Nanobody variants against the J domain of mouse DNAJC11

The target is the J domain of DnaJ homolog subfamily C member 11 from Mus musculus. J domains are known for a conserved His-Pro-Asp motif, through which they stimulate the ATPase activity of Hsp70 chaperones. The binder is a nanobody of 123 residues, a single antibody domain that reaches its target mainly through three loops, CDR1, CDR2 and CDR3. Both chains are numbered sequentially from their first residue.

Target sequence: DYYSLLNVRREASSEELKAAYRRLCMLYHPDKHRDPELKSQAERLFNLVHQAYEVLSDPQTRAIYDIYG
Starting binder sequence: QVQLQESGGGLVQAGGSLRLSCTTSGLTSNLLYLSWFRQAPGEEREFVGAIFPRVDLTDYADSVKGRFTISRDNAKNTFYLQMNSLKTEDTAVYYCAARVYSRGSGGYSKDYWGQGTQVTVSS

Predicted complex (target, then binder):
């Protein structure tokens, strides 16, 4: 679920969502990893985290997600 | 098509400053982040720093923190690397790279690289 991917509560505000995404960017962006396997894992995780933020950061797509999943 | 071109490199004395530019074309709103890397002869490419424009975040390698700053000029489609208090160890070819997200088949991202610009710091 997108809230779990961002490590936030379902009731998170827009500011909380942005702060969570910023933290995950700092931790997981692929360019900090030299090992090809670790870089690939970070790339996959980062893409999932970005997908979650893209939906939850927009009020309309968030409302749809909260209803239909 | 996405294209990146670095400029602004040159010869500078230790302690000096230099500003590199990364001019972009073909980038969409799907830019995840833009990174700067550097590579000295005979060495592996090294992460320098990155900017995440959607969330106004910058991050830097420990070796350049406090000396280098990444910024963006949206009107010019250009990212900058301001390098201050330069050291001979900063001598390298500097590259910008953009990571672009695509939503298709479950989402993926791809890196695009510039061709590099030489920075030489003399003592």
């Amino acid at each position: 679920d997108y809230y779990s991917l961002l490590n936030v509560r379902r009731e998170a505000s827009s500011e909380e969502l942005k702060a969570a995404y910023r933290r995950l960017c700092m931790l997981y962006h692929p360019d900090k990893h030299r090992d090809p396997e670790l870089k690939s894992q970070a790339e996959r995780l980062f893409n999932l985290v970005h997908q979650a933020y893209e939906v939850l950061s927009d009020p309309q797509t968030r409302a749809i997600y909260d209803i239909y999943g | 098509q996405v294209q990146l071109q670095e400029s602004g490199g040159g010869l500078v004395q230790a302690g000096g400053s230099l500003r590199l530019s990364c001019t972009t074309s073909g980038l969409t709103s799907n830019l995840l982040y833009l990174s700067w890397f550097r590579q000295a002869p005979g060495e592996e490419r090294e992460f320098v720093g990155a900017i995440f424009p959607r969330v106004d975040l910058t991050d830097y390698a420990d070796s350049v923190k406090g000396r280098f700053t990444i910024s963006r000029d949206n009107a010019k489609n250009t990212f900058y690397l301001q390098m201050n208090s330069l050291k001979t160890e900063d001598t390298a070819v500097y590259y910008c790279a953009a990571r672009v997200y695509s939503r298709g088949s479950g989402g993926y991202s791809k890196d695009y690289w510039g061709q590099g610009t030489q920075v030489t710091v003399s003592s």

No laboratory measurements stand behind what follows: the structures and the effects on binding are all computational predictions.

The site is mostly helical, with the His-Pro-Asp motif (target H29, P30 and D31) at its center. Around the motif lie a greasy patch (target C25, M26 and F46), a basic stretch (target K18, R22 and K32) and an acidic side (target E43 and E54). In the starting model, binder Y33 and S35 in CDR1 meet the motif. Binder F52, V55, D56, L57 and D59 in CDR2 cover the greasy and basic parts. In CDR3, binder R99 and R103 form salt bridges with target E43 and E54, while binder Y101 lies against target H50.

Each variant below is compared with the parent sequence, meaning the best design found so far. Try to answer each question before reading on.

1. Evaluate how L32F in CDR1 together with V55L in CDR2 affects this binder compared with the parent sequence.
Result: It probably underperforms the parent, which stays unchanged. In the parent, binder L32 packs against target F46 and H50. Binder V55 rests on target K18, Y21, R22 and Y53, and its backbone hydrogen-bonds to target R22. The model does not place either new side chain reliably, so the contacts cannot explain the drop or divide it between the two mutations. Both replacements are larger, and one possibility is that this snug surface has little room for extra bulk.

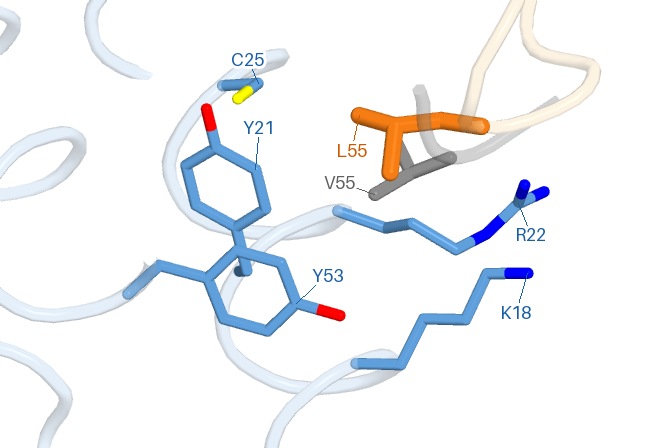
V55L in close-up, with the old side chain in gray, the new one in orange and target residues K18, Y21, R22, C25 and Y53 in blue. Dashes in these pictures mark polar contacts in a single prediction; a bond that most other predictions lack is treated as absent in the text.

2. If Y101F were made in CDR3, would binding to the target suffer?
Result: No, it would probably hold steady, and the parent sequence is kept. Binder Y101 packs on target H50; F101 still does, and also touches target N47 and Q51. The mutation removes only a hydroxyl group and leaves the aromatic ring, so the ring probably matters more here than the hydroxyl.

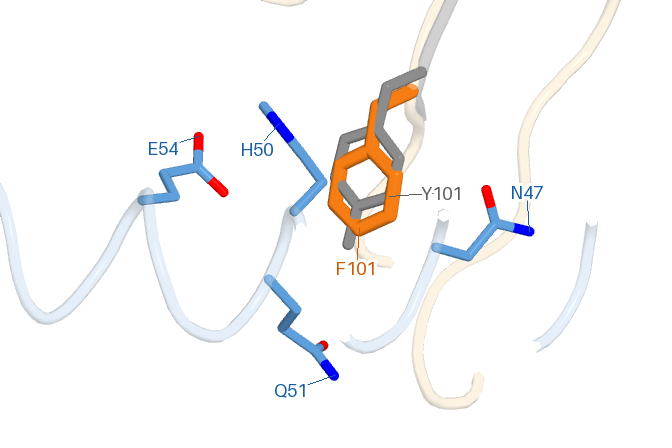
Y101F in close-up, with target residues N47, H50, Q51 and E54.

3. Is P53W, in CDR2, likely to strengthen binding?
Result: No, it is probably neutral, and the parent sequence carries on. Binder P53 makes no steady contact with the target, and neither does W53, despite its much larger side chain. One contact disappears elsewhere, the hydrogen bond between binder D59 and target H29, with no predicted penalty. A large aromatic group presumably adds little where it has nothing to lie against.

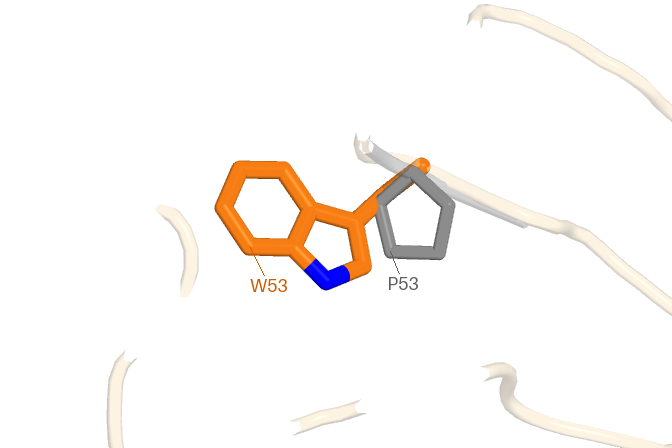
P53W in close-up, where no target residue is close enough to be drawn.

4. Relative to the parent sequence, would F52L in CDR2 plus Y101F in CDR3 be expected to raise or lower binding?
Result: Lower it, most likely, and by a large margin; the parent is retained. Binder F52 packs on target C25, H29 and F46, while Y101 packs on target H50. Neither replacement has a trustworthy position in the model. Because Y101F alone was predicted to be neutral, suspicion falls on F52L. Leucine is greasy too but lacks the flat aromatic ring, which may be what this pocket needs.

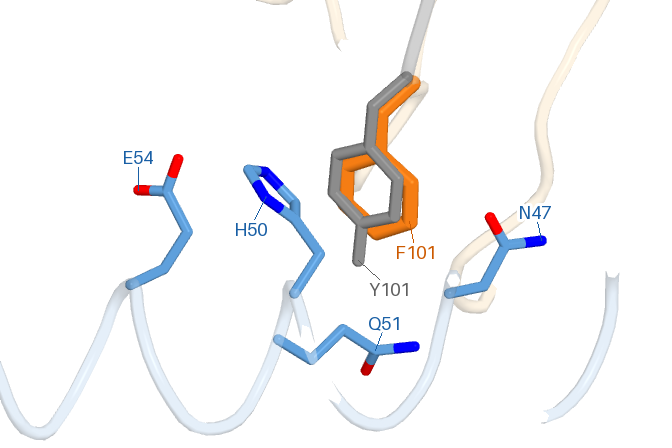
Y101F in close-up, from the variant that also carries F52L, with target residues N47, H50, Q51 and E54.

5. Does combining L32Y in CDR1 with Y101H in CDR3 reduce the binder's affinity for the target?
Result: Yes, predicted affinity seems to decrease, so the parent stands. Binder Y32 keeps the packing that L32 had on target F46 and H50. Binder H101, by contrast, loses the steady contact Y101 made with target H50, and the salt bridge between binder R103 and target E54 goes as well. A close approach of two negative charges, binder D111 and target D31, is also relieved, but evidently without rescuing the variant. Histidine's smaller, more polar ring may cover this surface less well, though the pair leaves each mutation's share open.

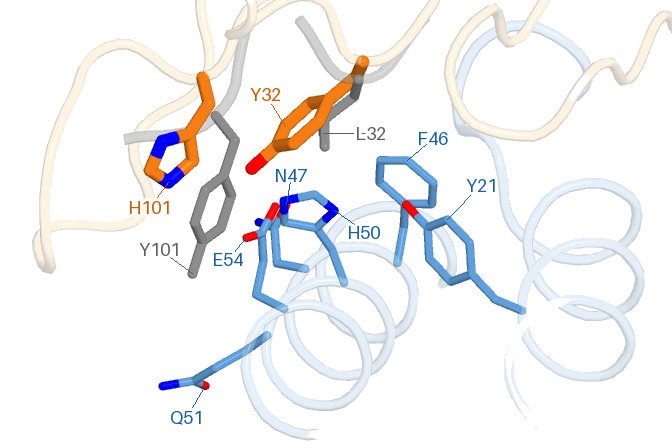
L32Y and Y101H in close-up, with target residues Y21, F46, N47, H50, Q51 and E54.

6. Does the variant with S35N in CDR1 and G106N in CDR3 still hold onto the target as well as before?
Result: No, it is predicted to hold on less well, and the parent is unchanged. Binder S35 hydrogen-bonds to target D31, whereas G106 makes only marginal contact with target Q51. The modelled positions of both asparagines are too uncertain to interpret. Asparagine can also hydrogen-bond, but it is bulkier than serine, which may be a handicap beside target D31. The effect of G106N cannot be separated out.

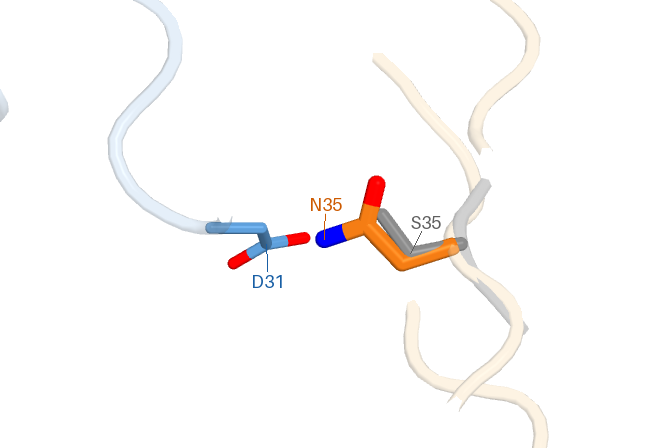
S35N in close-up, laid onto the earlier design's pose, with target residue D31.

7. Evaluate how L32I in CDR1 together with D56E in CDR2 affects this binder compared with the parent sequence.
Result: It probably outperforms the parent, and both mutations are carried forward. Binder I32 preserves the packing on target F46 and H50. Binder D56 offered only a backbone hydrogen bond to target R22; E56 keeps that and adds a salt bridge with target K18. Nearby, binder R54 gains a salt bridge with target E54 and a hydrogen bond to target S57, and binder A50 now packs on target H29. The hydrogen bond from binder D59 to target H29 is lost, as is the close approach of binder D111 to target D31. Glutamate's longer acidic side chain plausibly helps it reach the basic lysine, but the two mutations were not tested apart.

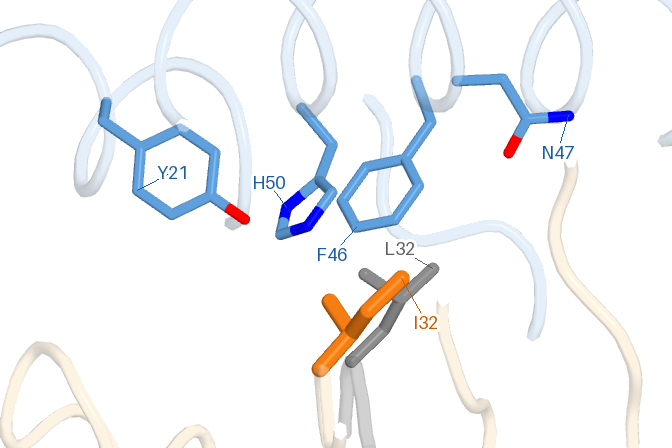
L32I in close-up, with target residues Y21, F46, N47 and H50.

8. If F52V and L57I were both made in CDR2, would binding to the target suffer?
Result: Yes, binding would probably suffer badly, so the parent keeps its place. Binder F52 covers target C25, H29 and F46, and binder L57 packs on target R22 and M26. The model settles on no dependable position for either new side chain. Valine is much smaller than phenylalanine and would probably leave part of the greasy surface uncovered. L57I might contribute too, since it was not tried alone.

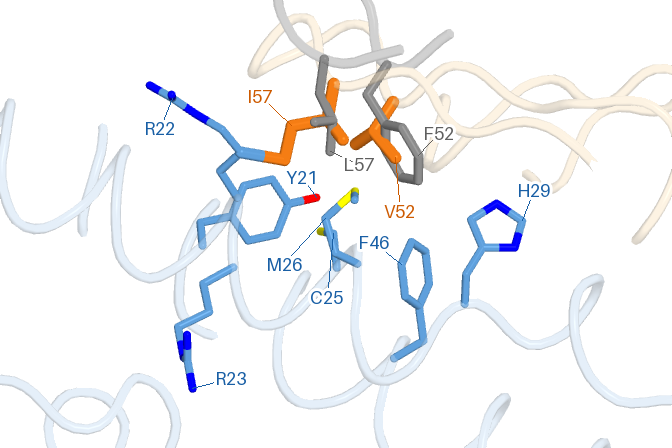
F52V and L57I in close-up, with target residues Y21, R22, R23, C25, M26, H29 and F46.

9. Is I32Y, in CDR1, likely to strengthen binding?
Result: No, it probably weakens it, and I32 remains in the parent. The contacts alone would not suggest this. Binder Y32 still packs on target F46 and H50 and gains a hydrogen bond to target N47, and binder D59 regains its hydrogen bond to target H29. The only listed loss is the packing of binder A50 on target H29. Perhaps the larger, more polar tyrosine suits this greasy spot less well than isoleucine, but that is a guess.

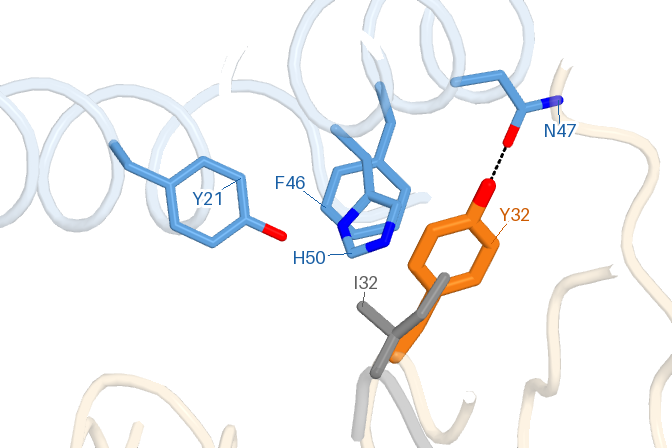
I32Y in close-up, with target residues Y21, F46, N47 and H50.

10. Relative to the parent sequence, would Y33R in CDR1 plus D59W in CDR2 be expected to raise or lower binding?
Result: Lower it, most likely, and by a lot; the parent is kept. Binder Y33 packs on target H29, P30, D31 and F46, touching the whole conserved motif. Binder D59 packs on target M26 and K32 and forms a salt bridge with K32. Neither new side chain can be placed with confidence. Arginine could in principle attract the acidic D31, but it gives up tyrosine's aromatic ring, which may be the greater loss. D59W also removes a negative charge, so the blame may be shared.

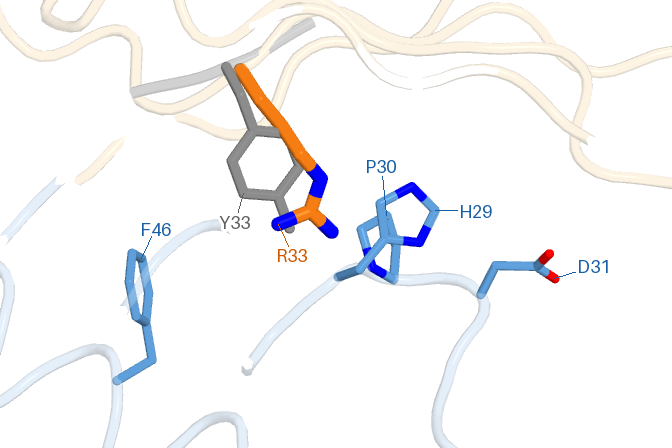
Y33R in close-up, with target residues H29, P30, D31 and F46.

11. Does combining Y33Q in CDR1 with E56R in CDR2 reduce the binder's affinity for the target?
Result: Yes, predicted affinity seems to fall steeply, and the parent is not replaced. Binder Y33 again gives up its place against target H29, P30, D31 and F46, this time to an uncharged polar side chain. Binder E56 had a salt bridge with target K18 and a backbone hydrogen bond to target R22. The variant's pose is unreliable, so its new contacts are unknown. On charge alone, placing arginine near target K18 and R22 should cause repulsion, though either mutation could account for the drop.

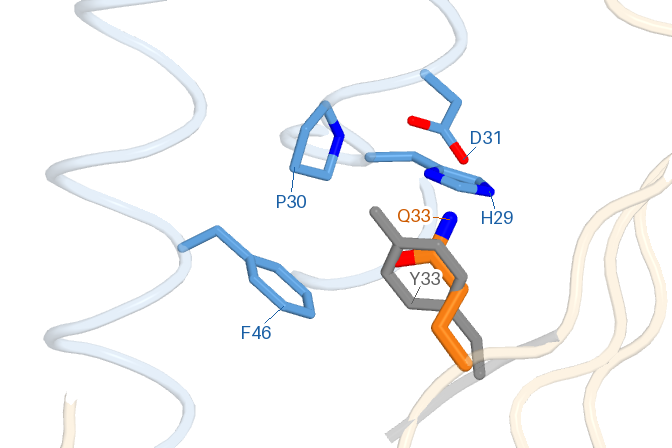
Y33Q in close-up, laid onto the earlier design's pose, with target residues H29, P30, D31 and F46.

12. Does the variant with Y33D in CDR1 and S109D in CDR3 still hold onto the target as well as before?
Result: No, it is expected to hold on far less well, and the parent remains. Binder D33 keeps only a trace of contact with target H29, where Y33 had also packed on P30, D31 and F46. Binder S109 had little contact with target N47, and D109 has no steady contact at all. Binder S35 loses its hydrogen bond to target D31, A50 its packing on target H29, and R99 its packing on target P30. A new salt bridge between binder R99 and target D31, and packing of binder Y108 on target E43, do not compensate. Losing the aromatic ring at position 33 is the likeliest reason, although S109D came with it.

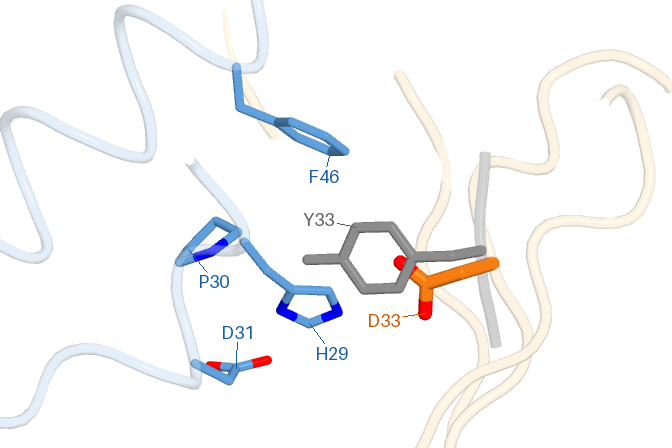
Y33D in close-up, with target residues H29, P30, D31 and F46.

13. Evaluate how S35Q in CDR1 together with D59F in CDR2 affects this binder compared with the parent sequence.
Result: It probably underperforms the parent by a wide margin, so nothing is carried forward. Binder Q35 loses the hydrogen bond that S35 made to target D31. Binder F59 packs on target M26 and H29 but gives up the contacts of D59 with target K32, including the salt bridge. The whole binder shifts, and Y33 loses its packing on target H29, D31 and F46. Binder Y101 picks up target N47 and Q51, which is evidently too little. Glutamine's extra size beside target D31 may contribute to the shift, but the two mutations cannot be disentangled.

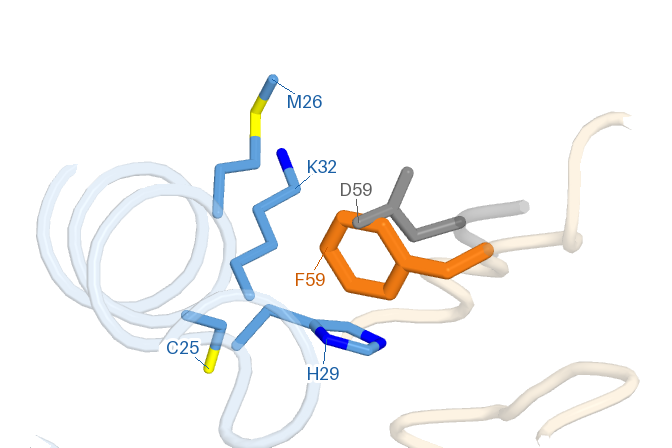
D59F in close-up, with target residues C25, M26, H29 and K32.

14. If R54Y and E56W were both made in CDR2, would binding to the target suffer?
Result: Yes, binding would probably suffer severely, and the parent stays as it is. Binder R54 forms a salt bridge with target E54 and a hydrogen bond to target S57, while binder E56 forms a salt bridge with target K18. The new aromatic side chains have no dependable placement. Neither carries a charge, so neither can replace those salt bridges, which is a plausible reason for the drop.

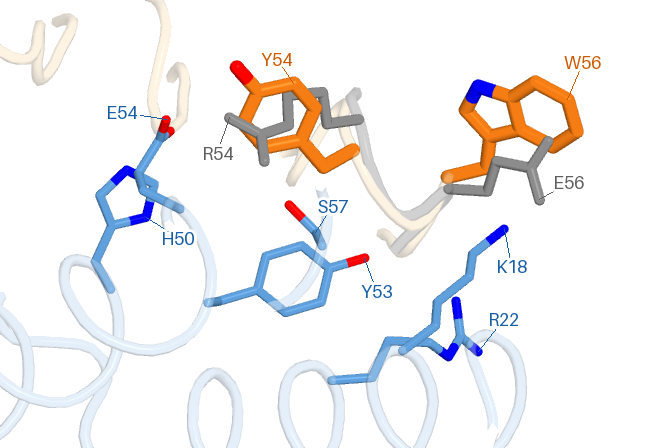
R54Y and E56W in close-up, laid onto the earlier design's pose, with target residues K18, R22, H50, Y53, E54 and S57.

15. Is A50S, in CDR2, likely to strengthen binding?
Result: Yes, likely, and by a large margin, so S50 joins the parent sequence. Binder A50 only packs on target H29; S50 keeps that packing and adds a hydrogen bond to the same histidine. Binder F47, in the framework, loses its own packing on target H29. This mutation was made alone, so the predicted gain belongs to it. Serine is small and polar, and probably adds the hydrogen bond without crowding the site.

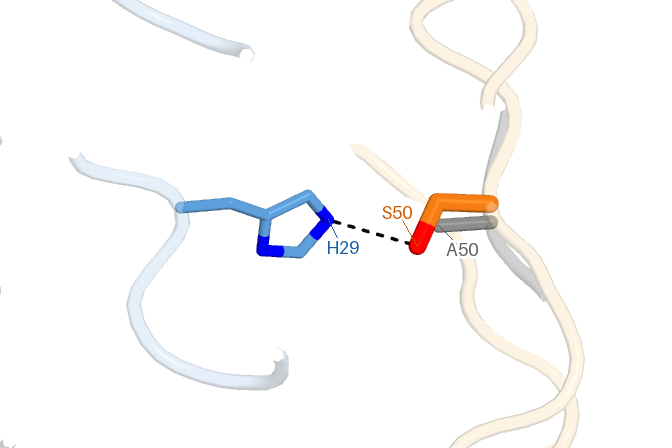
A50S in close-up, with target residue H29.

16. Relative to the parent sequence, would D59M in CDR2 plus Y101W in CDR3 be expected to raise or lower binding?
Result: Raise it, most likely, and both mutations are carried forward. Binder D59 packed on target M26 and K32 and had a salt bridge with K32. M59 gives up that salt bridge but packs on target M26, H29 and K32. Binder Y101 touched target H50 and E54; W101 reaches N47 and Q51 as well. Two like-charge approaches appear, binder R99 near target K39 and binder D111 near target D31, apparently at tolerable cost. Tryptophan's larger aromatic surface offers a reasonable explanation, but D59M may share the credit.

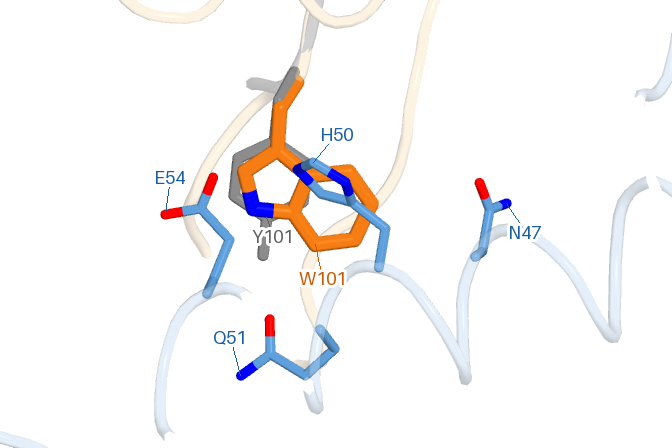
Y101W in close-up, with target residues N47, H50, Q51 and E54.

The best design overall is this last variant. It differs from the starting sequence by L32I, A50S, D56E, D59M and Y101W, and is predicted to bind far better.

Final binder sequence: QVQLQESGGGLVQAGGSLRLSCTTSGLTSNLIYLSWFRQAPGEEREFVGSIFPRVELTMYADSVKGRFTISRDNAKNTFYLQMNSLKTEDTAVYYCAARVWSRGSGGYSKDYWGQGTQVTVSS

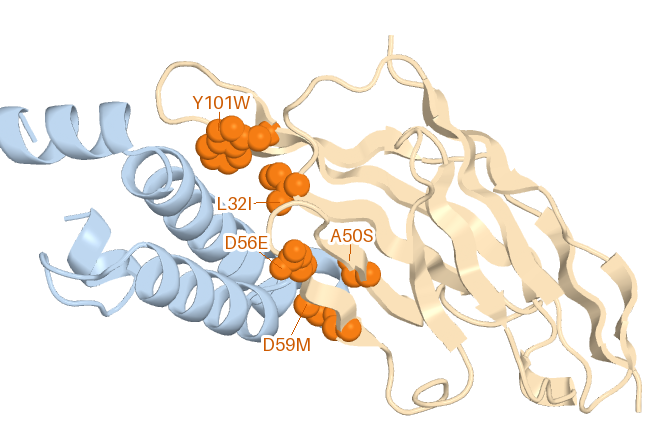
The whole final complex, with the target in pale blue, the binder in pale orange and the side chains that differ from the start as orange spheres.

What does this target want from a binder? Around the His-Pro-Asp motif, the predictions favor an aromatic tyrosine at binder position 33: arginine, glutamine and aspartate all came with large predicted losses, though always alongside a second mutation. Beside it, they favor a small serine at 35, facing target D31, and another at 50, where the hydrogen bond to target H29 has the clearest support. Over the greasy patch, they favor phenylalanine at 52 rather than leucine or valine, and a compact aliphatic side chain at 32 rather than tyrosine.

Toward the charged edges, the predictions favor an acidic side chain at 56, near target K18 and R22, and the basic R54 opposite target E54. Position 59 tolerates the change from aspartate to methionine in a successful pair, while tryptophan and phenylalanine there appeared only in poor ones. At 101, a broad aromatic side chain looks best: phenylalanine matches tyrosine, and tryptophan appears in the final design.

The things to avoid are bulk beside target D31, lost aromatic surface at 33 and 52, and uncharged or mismatched side chains where salt bridges form. Position 53 offers little to gain, since even tryptophan finds nothing to hold there. Where mutations were made in pairs, these lessons remain provisional until each is tested alone.